# Tuning a nanobody against a Prevotella DUF4406 protein

The target is a DUF4406 domain-containing protein from Prevotella, possibly just one domain of it.

Target sequence: MNKRVYISLPITGRELEERRAYADKAAEKIREKSLDKEKIKTITPFEINEDPSLPYSQLMGKDIAALLECSAILLCKGWEKSKGCRLEKATADIYDLEILFEE

Starting nanobody: QVQLQESGGGLVQAGGSLRLSCAASGGTFRIKNMAWFRQAPGKAREFAAGITRTGIRTDYEDSVKGRFTISRDNAKNTMYLQMNSLKPEDTAVYYCAAALSKEFRGYYSPSQIDYWGKGTQVTVSS

Predicted complex (target, then binder):
Amino acid sequence: MNKRVYISLPITGRELEERRAYADKAAEKIREKSLDKEKIKTITPFEINEDPSLPYSQLMGKDIAALLECSAILLCKGWEKSKGCRLEKATADIYDLEILFEE
Amino acid sequence: QVQLQESGGGLVQAGGSLRLSCAASGGTFRIKNMAWFRQAPGKAREFAAGITRTGIRTDYEDSVKGRFTISRDNAKNTMYLQMNSLKPEDTAVYYCAAALSKEFRGYYSPSQIDYWGKGTQVTVSS
């Protein structure tokens, strides 16, 4: 089975290009744990939603759909006070995904 | 109840290798993350290595990083610890540990472990 990790990070109210860079760096760090026989794949909200002008409900809906196709979630720093991250963690908890924490 | 049984311990010369196994039985579907702890003579039991259910993340105590490799085979309900380049300070009783929590923060304290094995002795001679 493919090992895909959803990258969960606070975005609302933050500078988008900085958040994209943060997400990409976090994804790279988790992929570095890949082995030759078993590659870790990642997906970020920015890869799921390339058009940030879409209504929030569509963005969040696509994020949750992508999360449910993953084996694990990586909760980045600041997740506790982000409504989106909290929803994603609750989803992972309910659907028995692995829950990983940055650091 | 979940039961954990270690094997593969023994006496080895410094620079040598050992492979520890931990077979799990009894309701193993509840086990999420697993770890190896070790307890040297006169010391507290300490985290050595951890692995998540899928193996997406492994983490190691600094003194074993690069020398020890944790892995698991969920089809056999068995976790392994490959120990290379062994040193006398690696001498300890090694304990298999299992957690029911799906959360992994890169480290466990003993209080976060739900099930323990009985331990297997590893002795590294000079």

Numbering runs sequentially along each chain, rather than by an antibody scheme. All structures and effects here are computer predictions, and real binding may differ.

The nanobody starts with two loops against the target. CDR2 hydrogen-bonds to target Glu98 and rests on Lys3, Val5, Ile40 and Leu100. CDR3 pairs its backbone with the target strand at Ile99 and Phe101, with salt bridges nearby. Each candidate mutates the best design so far and is compared with it.

## 1. Lys32Thr + Arg57Lys

Q: Lys32 in CDR1 grazes target Asp96. Arg57 lies on target Leu100 and bonds to the Phe101 backbone, close to the like charge of Lys33. What happens when both change?

A: The predicted effect is strongly negative, with no reliable pose. Lysine may lose arginine's hydrogen bond while keeping the repulsion, though either mutation could be responsible.

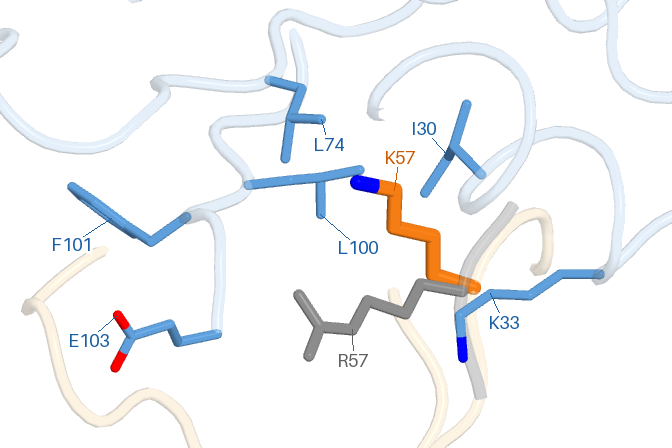
Arg57Lys overlaid on the earlier pose near target Lys33, Leu100 and Phe101, with the old side chain gray, the new one orange and the target blue. In every panel, a dashed line is a polar contact in that particular model; the text counts only contacts that most of the models share.

## 2. Lys32Leu + Thr52Asn + Lys102Asn

Q: Lys32 brushes target Asp96, Thr52 bonds to target Glu98, and Lys102 forms salt bridges with target Asp93 and Asp96. How does this trio fare?

A: The model cannot place it confidently, a large negative effect. Several polar contacts are at stake, so the cause is unresolved.

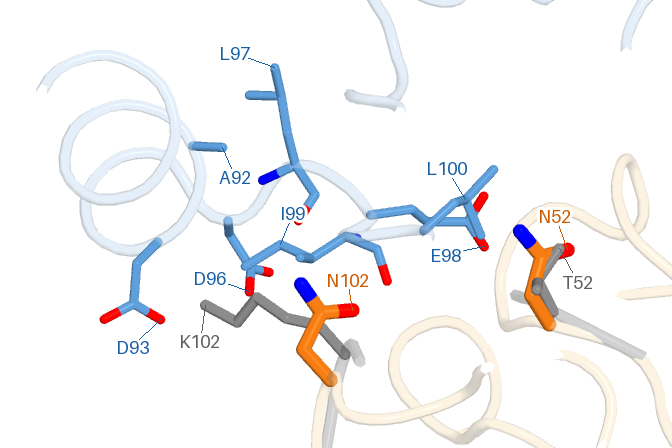
Lys102Asn and Thr52Asn overlaid on the earlier pose by target Asp93, Asp96 and Glu98.

## 3. Ile56Leu

Q: Ile56 sits against target Lys3, Val5 and Ile40. Does moving its branch point matter?

A: The predicted effect is negative. Leucine touches the same residues, so the contacts do not explain why.

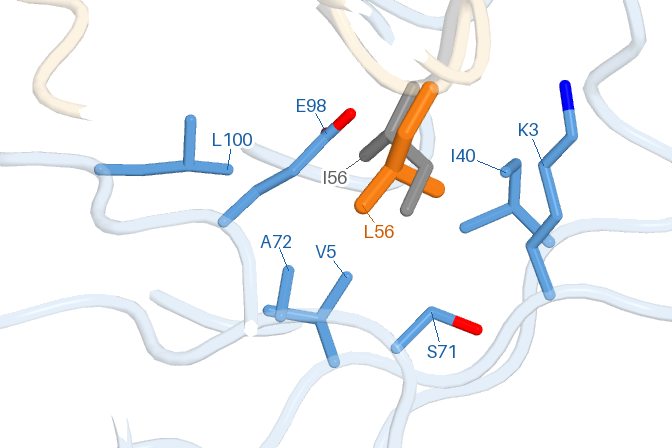
Ile56Leu beside target Lys3, Val5 and Ile40.

## 4. Lys102Ser + Glu103Met

Q: Lys102 pairs with target Asp93 and Asp96, and Glu103 with target Lys89. What if both become uncharged?

A: The result is sharply negative, and no dependable pose emerges. Removing CDR3's salt bridges together may leave too little to position it.

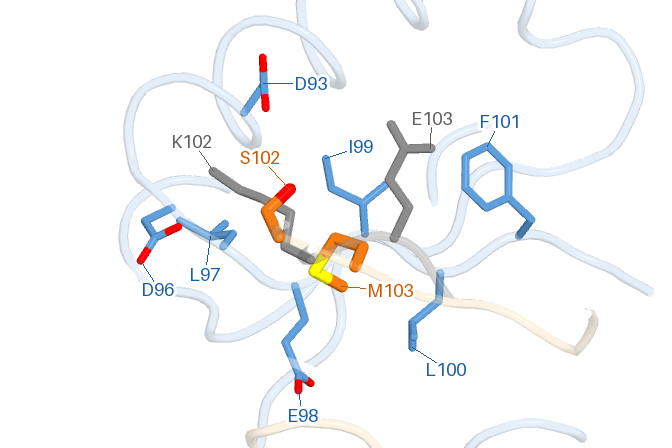
Lys102Ser and Glu103Met overlaid on the earlier pose near target Asp93, Asp96 and Ile99.

## 5. Arg105Thr

Q: Arg105 leans on target Phe101. How does threonine do here?

A: This single mutation has a large negative predicted effect, leaving the pose uncertain. Threonine is probably too short to cover the aromatic ring as arginine does.

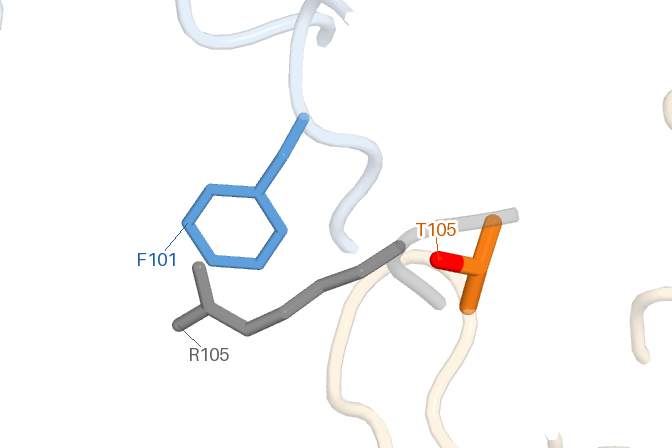
Arg105Thr overlaid on the earlier pose next to target Phe101.

## 6. Thr52Met + Arg57Gln + Glu103Ile

Q: These positions contact target Glu98, Leu100 and Lys89, respectively. What comes of replacing all three?

A: The prediction turns strongly negative, without a trustworthy pose. Methionine and isoleucine cannot reproduce the old polar contacts, which may contribute.

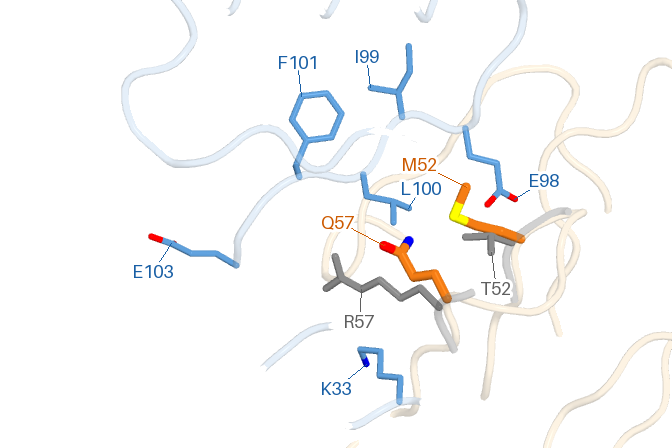
Arg57Gln and Thr52Met overlaid on the earlier pose near target Lys33, Glu98 and Leu100.

## 7. Lys32Arg + Thr54Lys + Glu103Phe

Q: Lys32 skims target Asp96, Thr54 bonds to target Lys3 and Glu98, and Glu103 pairs with target Lys89. How do larger side chains fare?

A: The predicted effect is heavily negative, with placement unclear. Losing the hydroxyl at 54 or the acid at 103 could explain it.

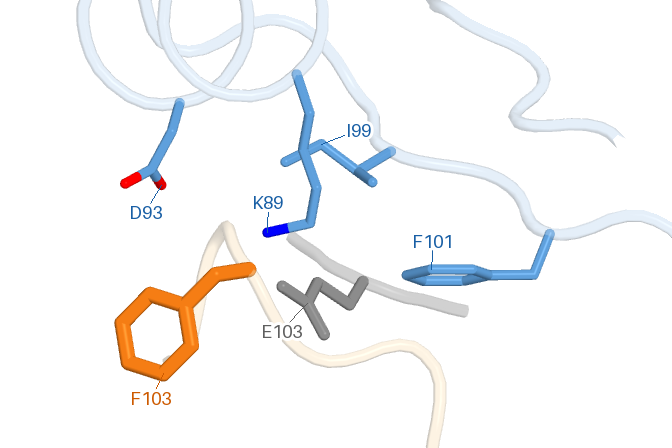
Glu103Phe overlaid on the earlier pose among target Lys89, Ile99 and Phe101.

## 8. Arg57Trp + Lys102Asn

Q: Arg57 lies on target Leu100 near Lys33, while Lys102 pairs with target Asp93 and Asp96. What if both lose their charge?

A: The predicted effect is positive, and both mutations carry forward. Trp57 nestles against target Val5, Ile30, Ser34, Ile40, Ala72 and Leu100. Asn102 bonds to the target's Leu97 backbone and keeps the pairing with Ile99.

Filling a greasy pocket and relieving repulsion plausibly outweigh the lost salt bridges, including binder Asp59's with target Lys33. Neither mutation is tested alone, however.

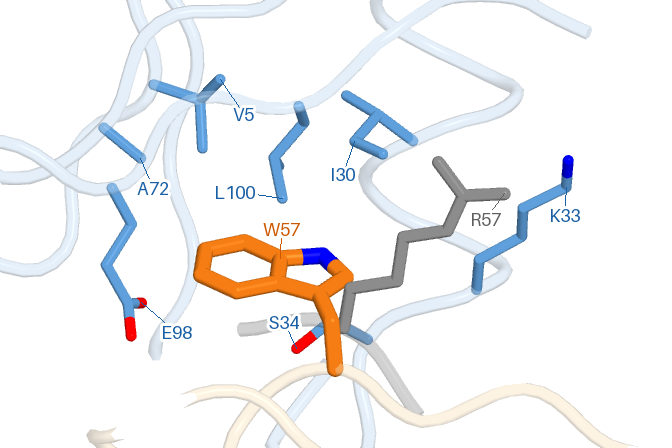
Arg57Trp among target Val5, Ile30, Ser34 and Leu100.

## 9. Thr54Ser

Q: Thr54 touches target Glu98 and bonds to it through both backbone and side chain. What does removing a methyl group do?

A: The change is positive, and this becomes the best design so far. Serine keeps both bonds. Binder Arg53 gains a salt bridge with target Asp96, while binder Thr52 releases Glu98. The smaller residue may let the loop settle differently.

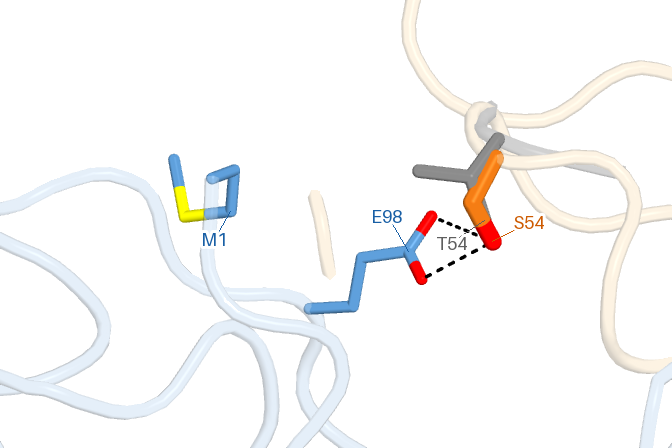
Thr54Ser beside target Glu98 and Met1.

## 10. Ile56Tyr

Q: Ile56 now touches target Lys3, Ser34 and Ile40, and pairs its backbone with Leu35. How does a ring compare?

A: The predicted effect is neutral, so isoleucine stays. Tyrosine trades target Ser34 for Asp36 and keeps the rest, suggesting spare room here.

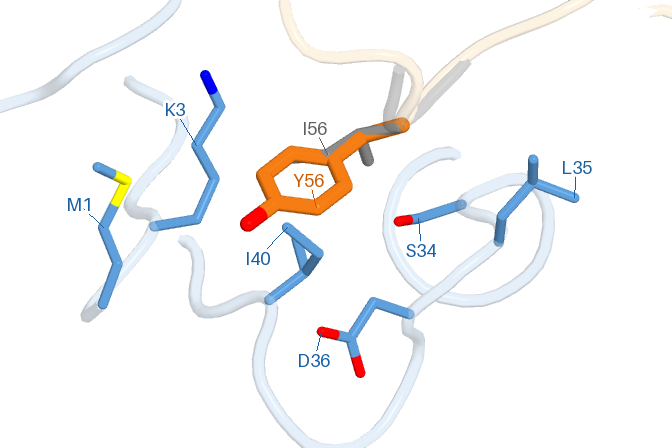
Ile56Tyr near target Lys3, Asp36 and Ile40.

## 11. Ile56Thr + Phe104Asp

Q: Ile56 rests on target Lys3, Ser34 and Ile40. Phe104 covers target Leu100 and pairs its backbone with Ile99. What if both turn polar?

A: A strongly negative prediction follows, with no convincing pose. Both loops give up hydrophobic surface, and a charge beside target Leu100 is probably costly.

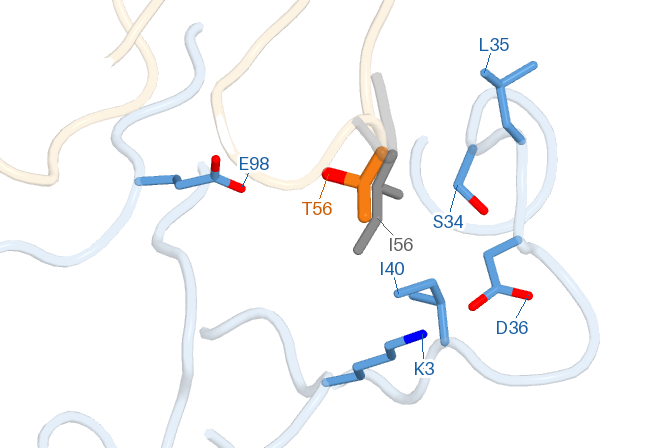
Ile56Thr overlaid on the earlier pose by target Lys3, Ser34 and Ile40.

## 12. Ile56Leu + Thr58Ala + Asp59Tyr

Q: Ile56 contacts target Lys3, Ser34 and Ile40, Thr58 touches target Leu35, and Asp59 has no lasting partner. What does this combination do?

A: Its predicted effect is positive, and all three are kept. Leu56 adds a backbone hydrogen bond to target Ser34, Ala58 still touches Leu35, and Tyr59 has no steady contact. Binder Trp57 and Asn102 gain bonds to the target backbone at Ile30 and Asp96, respectively.

Ile56Leu was unfavorable in candidate 3, so either its surroundings now suit it or its companions supply the gain.

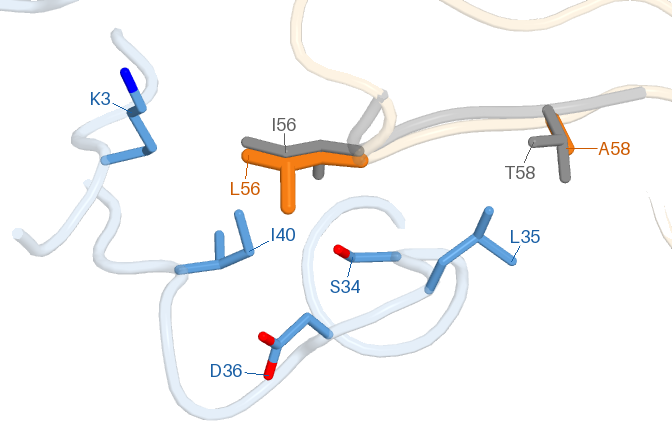
Ile56Leu and Thr58Ala near target Ser34, Leu35 and Ile40.

## 13. Trp57Met + Glu103Ser

Q: Trp57 fills the target pocket around Val5, Ile30, Ile40 and Leu100, and Glu103 pairs with target Lys89. How do smaller residues fare?

A: The predicted effect is strongly negative. Met57 reaches only target Lys33 and Ser34, and Ser103 touches only Ile99. The emptied pocket and missing salt bridge probably both matter.

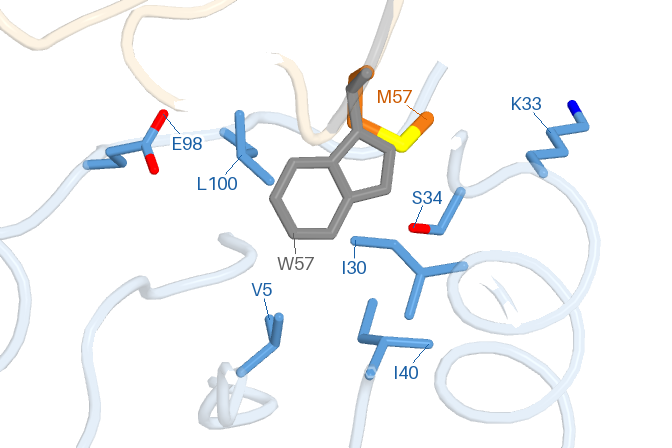
Trp57Met by target Ile30, Lys33, Ser34 and Leu100.

## 14. Arg53His + Phe104Tyr

Q: Arg53 forms a salt bridge with target Asp96 and touches Glu98, while Phe104 covers target Leu100. What follows from these swaps?

A: The outcome is negative. His53 retains only its backbone bond to target Glu98, and Tyr104 loses Leu100. The added hydroxyl may suit that nonpolar spot poorly, but the two effects are not separated.

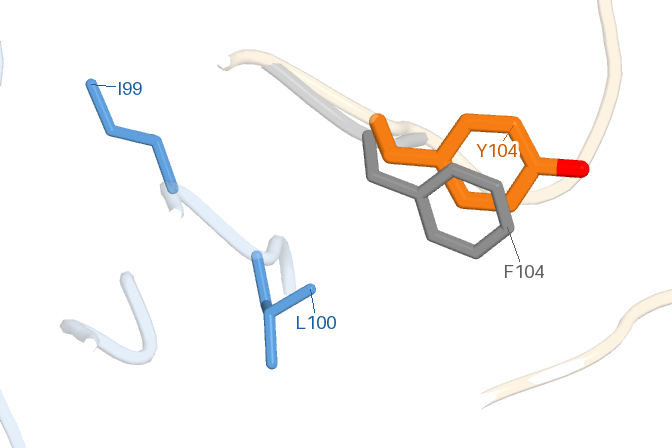
Phe104Tyr beside target Ile99 and Leu100.

## 15. Leu56Phe + Phe104Ile

Q: Leu56 lies against target Lys3 and Ile40, and Phe104 against target Leu100. What if one gains a ring and the other loses one?

A: The predicted effect is large and negative. Phe56 adds contacts with target Asp36 and Lys39, but Ile104 no longer reaches Leu100, which may be the greater change.

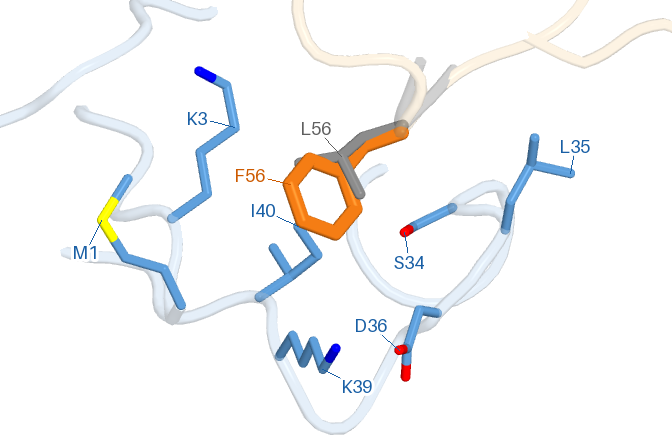
Leu56Phe among target Lys3, Asp36, Lys39 and Ile40.

## 16. Leu56Phe + Glu103Asp

Q: Leu56 touches target Lys3 and Ile40. Glu103 pairs with target Lys89 and rests on Ile99 and Phe101. How does this pairing do?

A: The prediction is essentially unchanged, and neither mutation is kept. Phe56 again reaches target Asp36 and Lys39. Asp103 holds the salt bridge, though it loses Ile99 and sits near the like-charged target Asp93. With Phe56 tolerated here, Phe104Ile is the likelier problem in candidate 15.

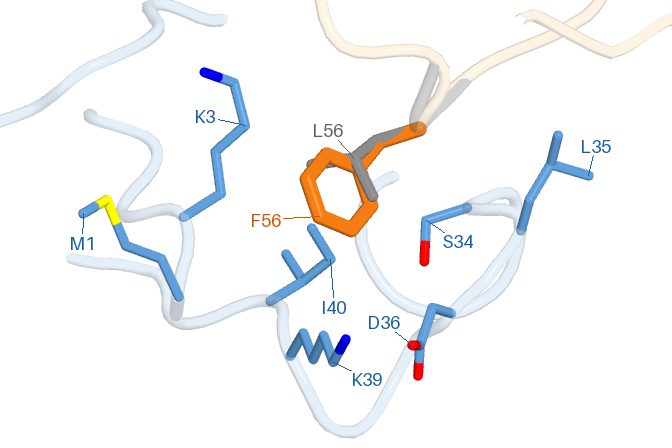
Leu56Phe near target Lys3, Ser34, Lys39 and Ile40.

## 17. Arg53Asn + Asn102Trp

Q: Arg53 pairs with target Asp96, and Asn102 bonds to the target backbone at Asp96, Leu97 and Ile99. What happens when both are replaced?

A: The predicted effect is neutral, so the best design so far stands. Asn53 loses the salt bridge, while Trp102 spreads across target Asp96 to Ile99. Added packing may offset the lost polar contacts.

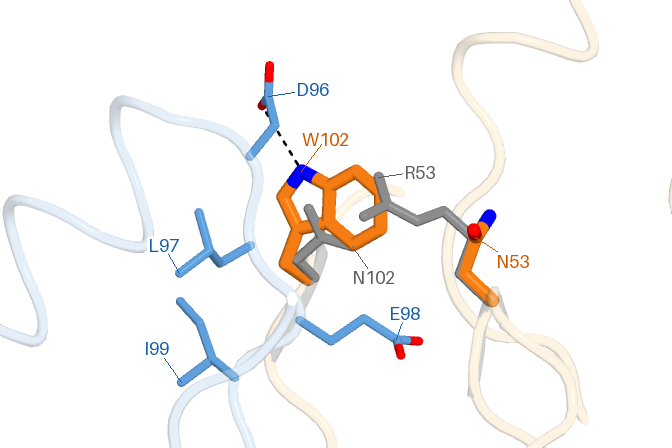
Asn102Trp and Arg53Asn along target Asp96, Leu97, Glu98 and Ile99.

## The resulting design

Candidate 12 is the best overall, with a confidently modelled interface and a large predicted gain over the start. It carries Thr54Ser + Ile56Leu + Arg57Trp + Thr58Ala + Asp59Tyr + Lys102Asn.

Final sequence: QVQLQESGGGLVQAGGSLRLSCAASGGTFRIKNMAWFRQAPGKAREFAAGITRSGLWAYYEDSVKGRFTISRDNAKNTMYLQMNSLKPEDTAVYYCAAALSNEFRGYYSPSQIDYWGKGTQVTVSS

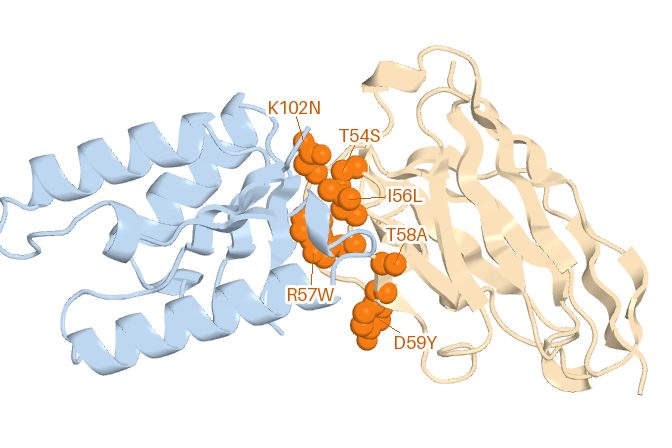
The whole final complex, with the target pale blue, the binder pale orange and the changed side chains as orange spheres.

## What this target wants

In CDR2, the predictions favor tryptophan at 57, filling the target pocket of Val5, Ile30, Ile40 and Leu100, and a small hydroxyl at 54 for target Glu98. Position 56 accepts sizeable hydrophobic or aromatic residues while its backbone pairs with target Leu35. Arg53 reaches target Asp96 but appears replaceable in some combinations.

In CDR3, they favor backbone pairing with target Ile99, an acid at 103 for target Lys89, phenylalanine at 104 over target Leu100, and arginine at 105 against target Phe101. Position 102 can do without a charge, at least alongside Trp57.

The predictions argue against shrinking Trp57, removing the acid at 103, replacing Phe104 or shortening Arg105. Only the Arg105 warning rests on a lone mutation, so the others are less certain.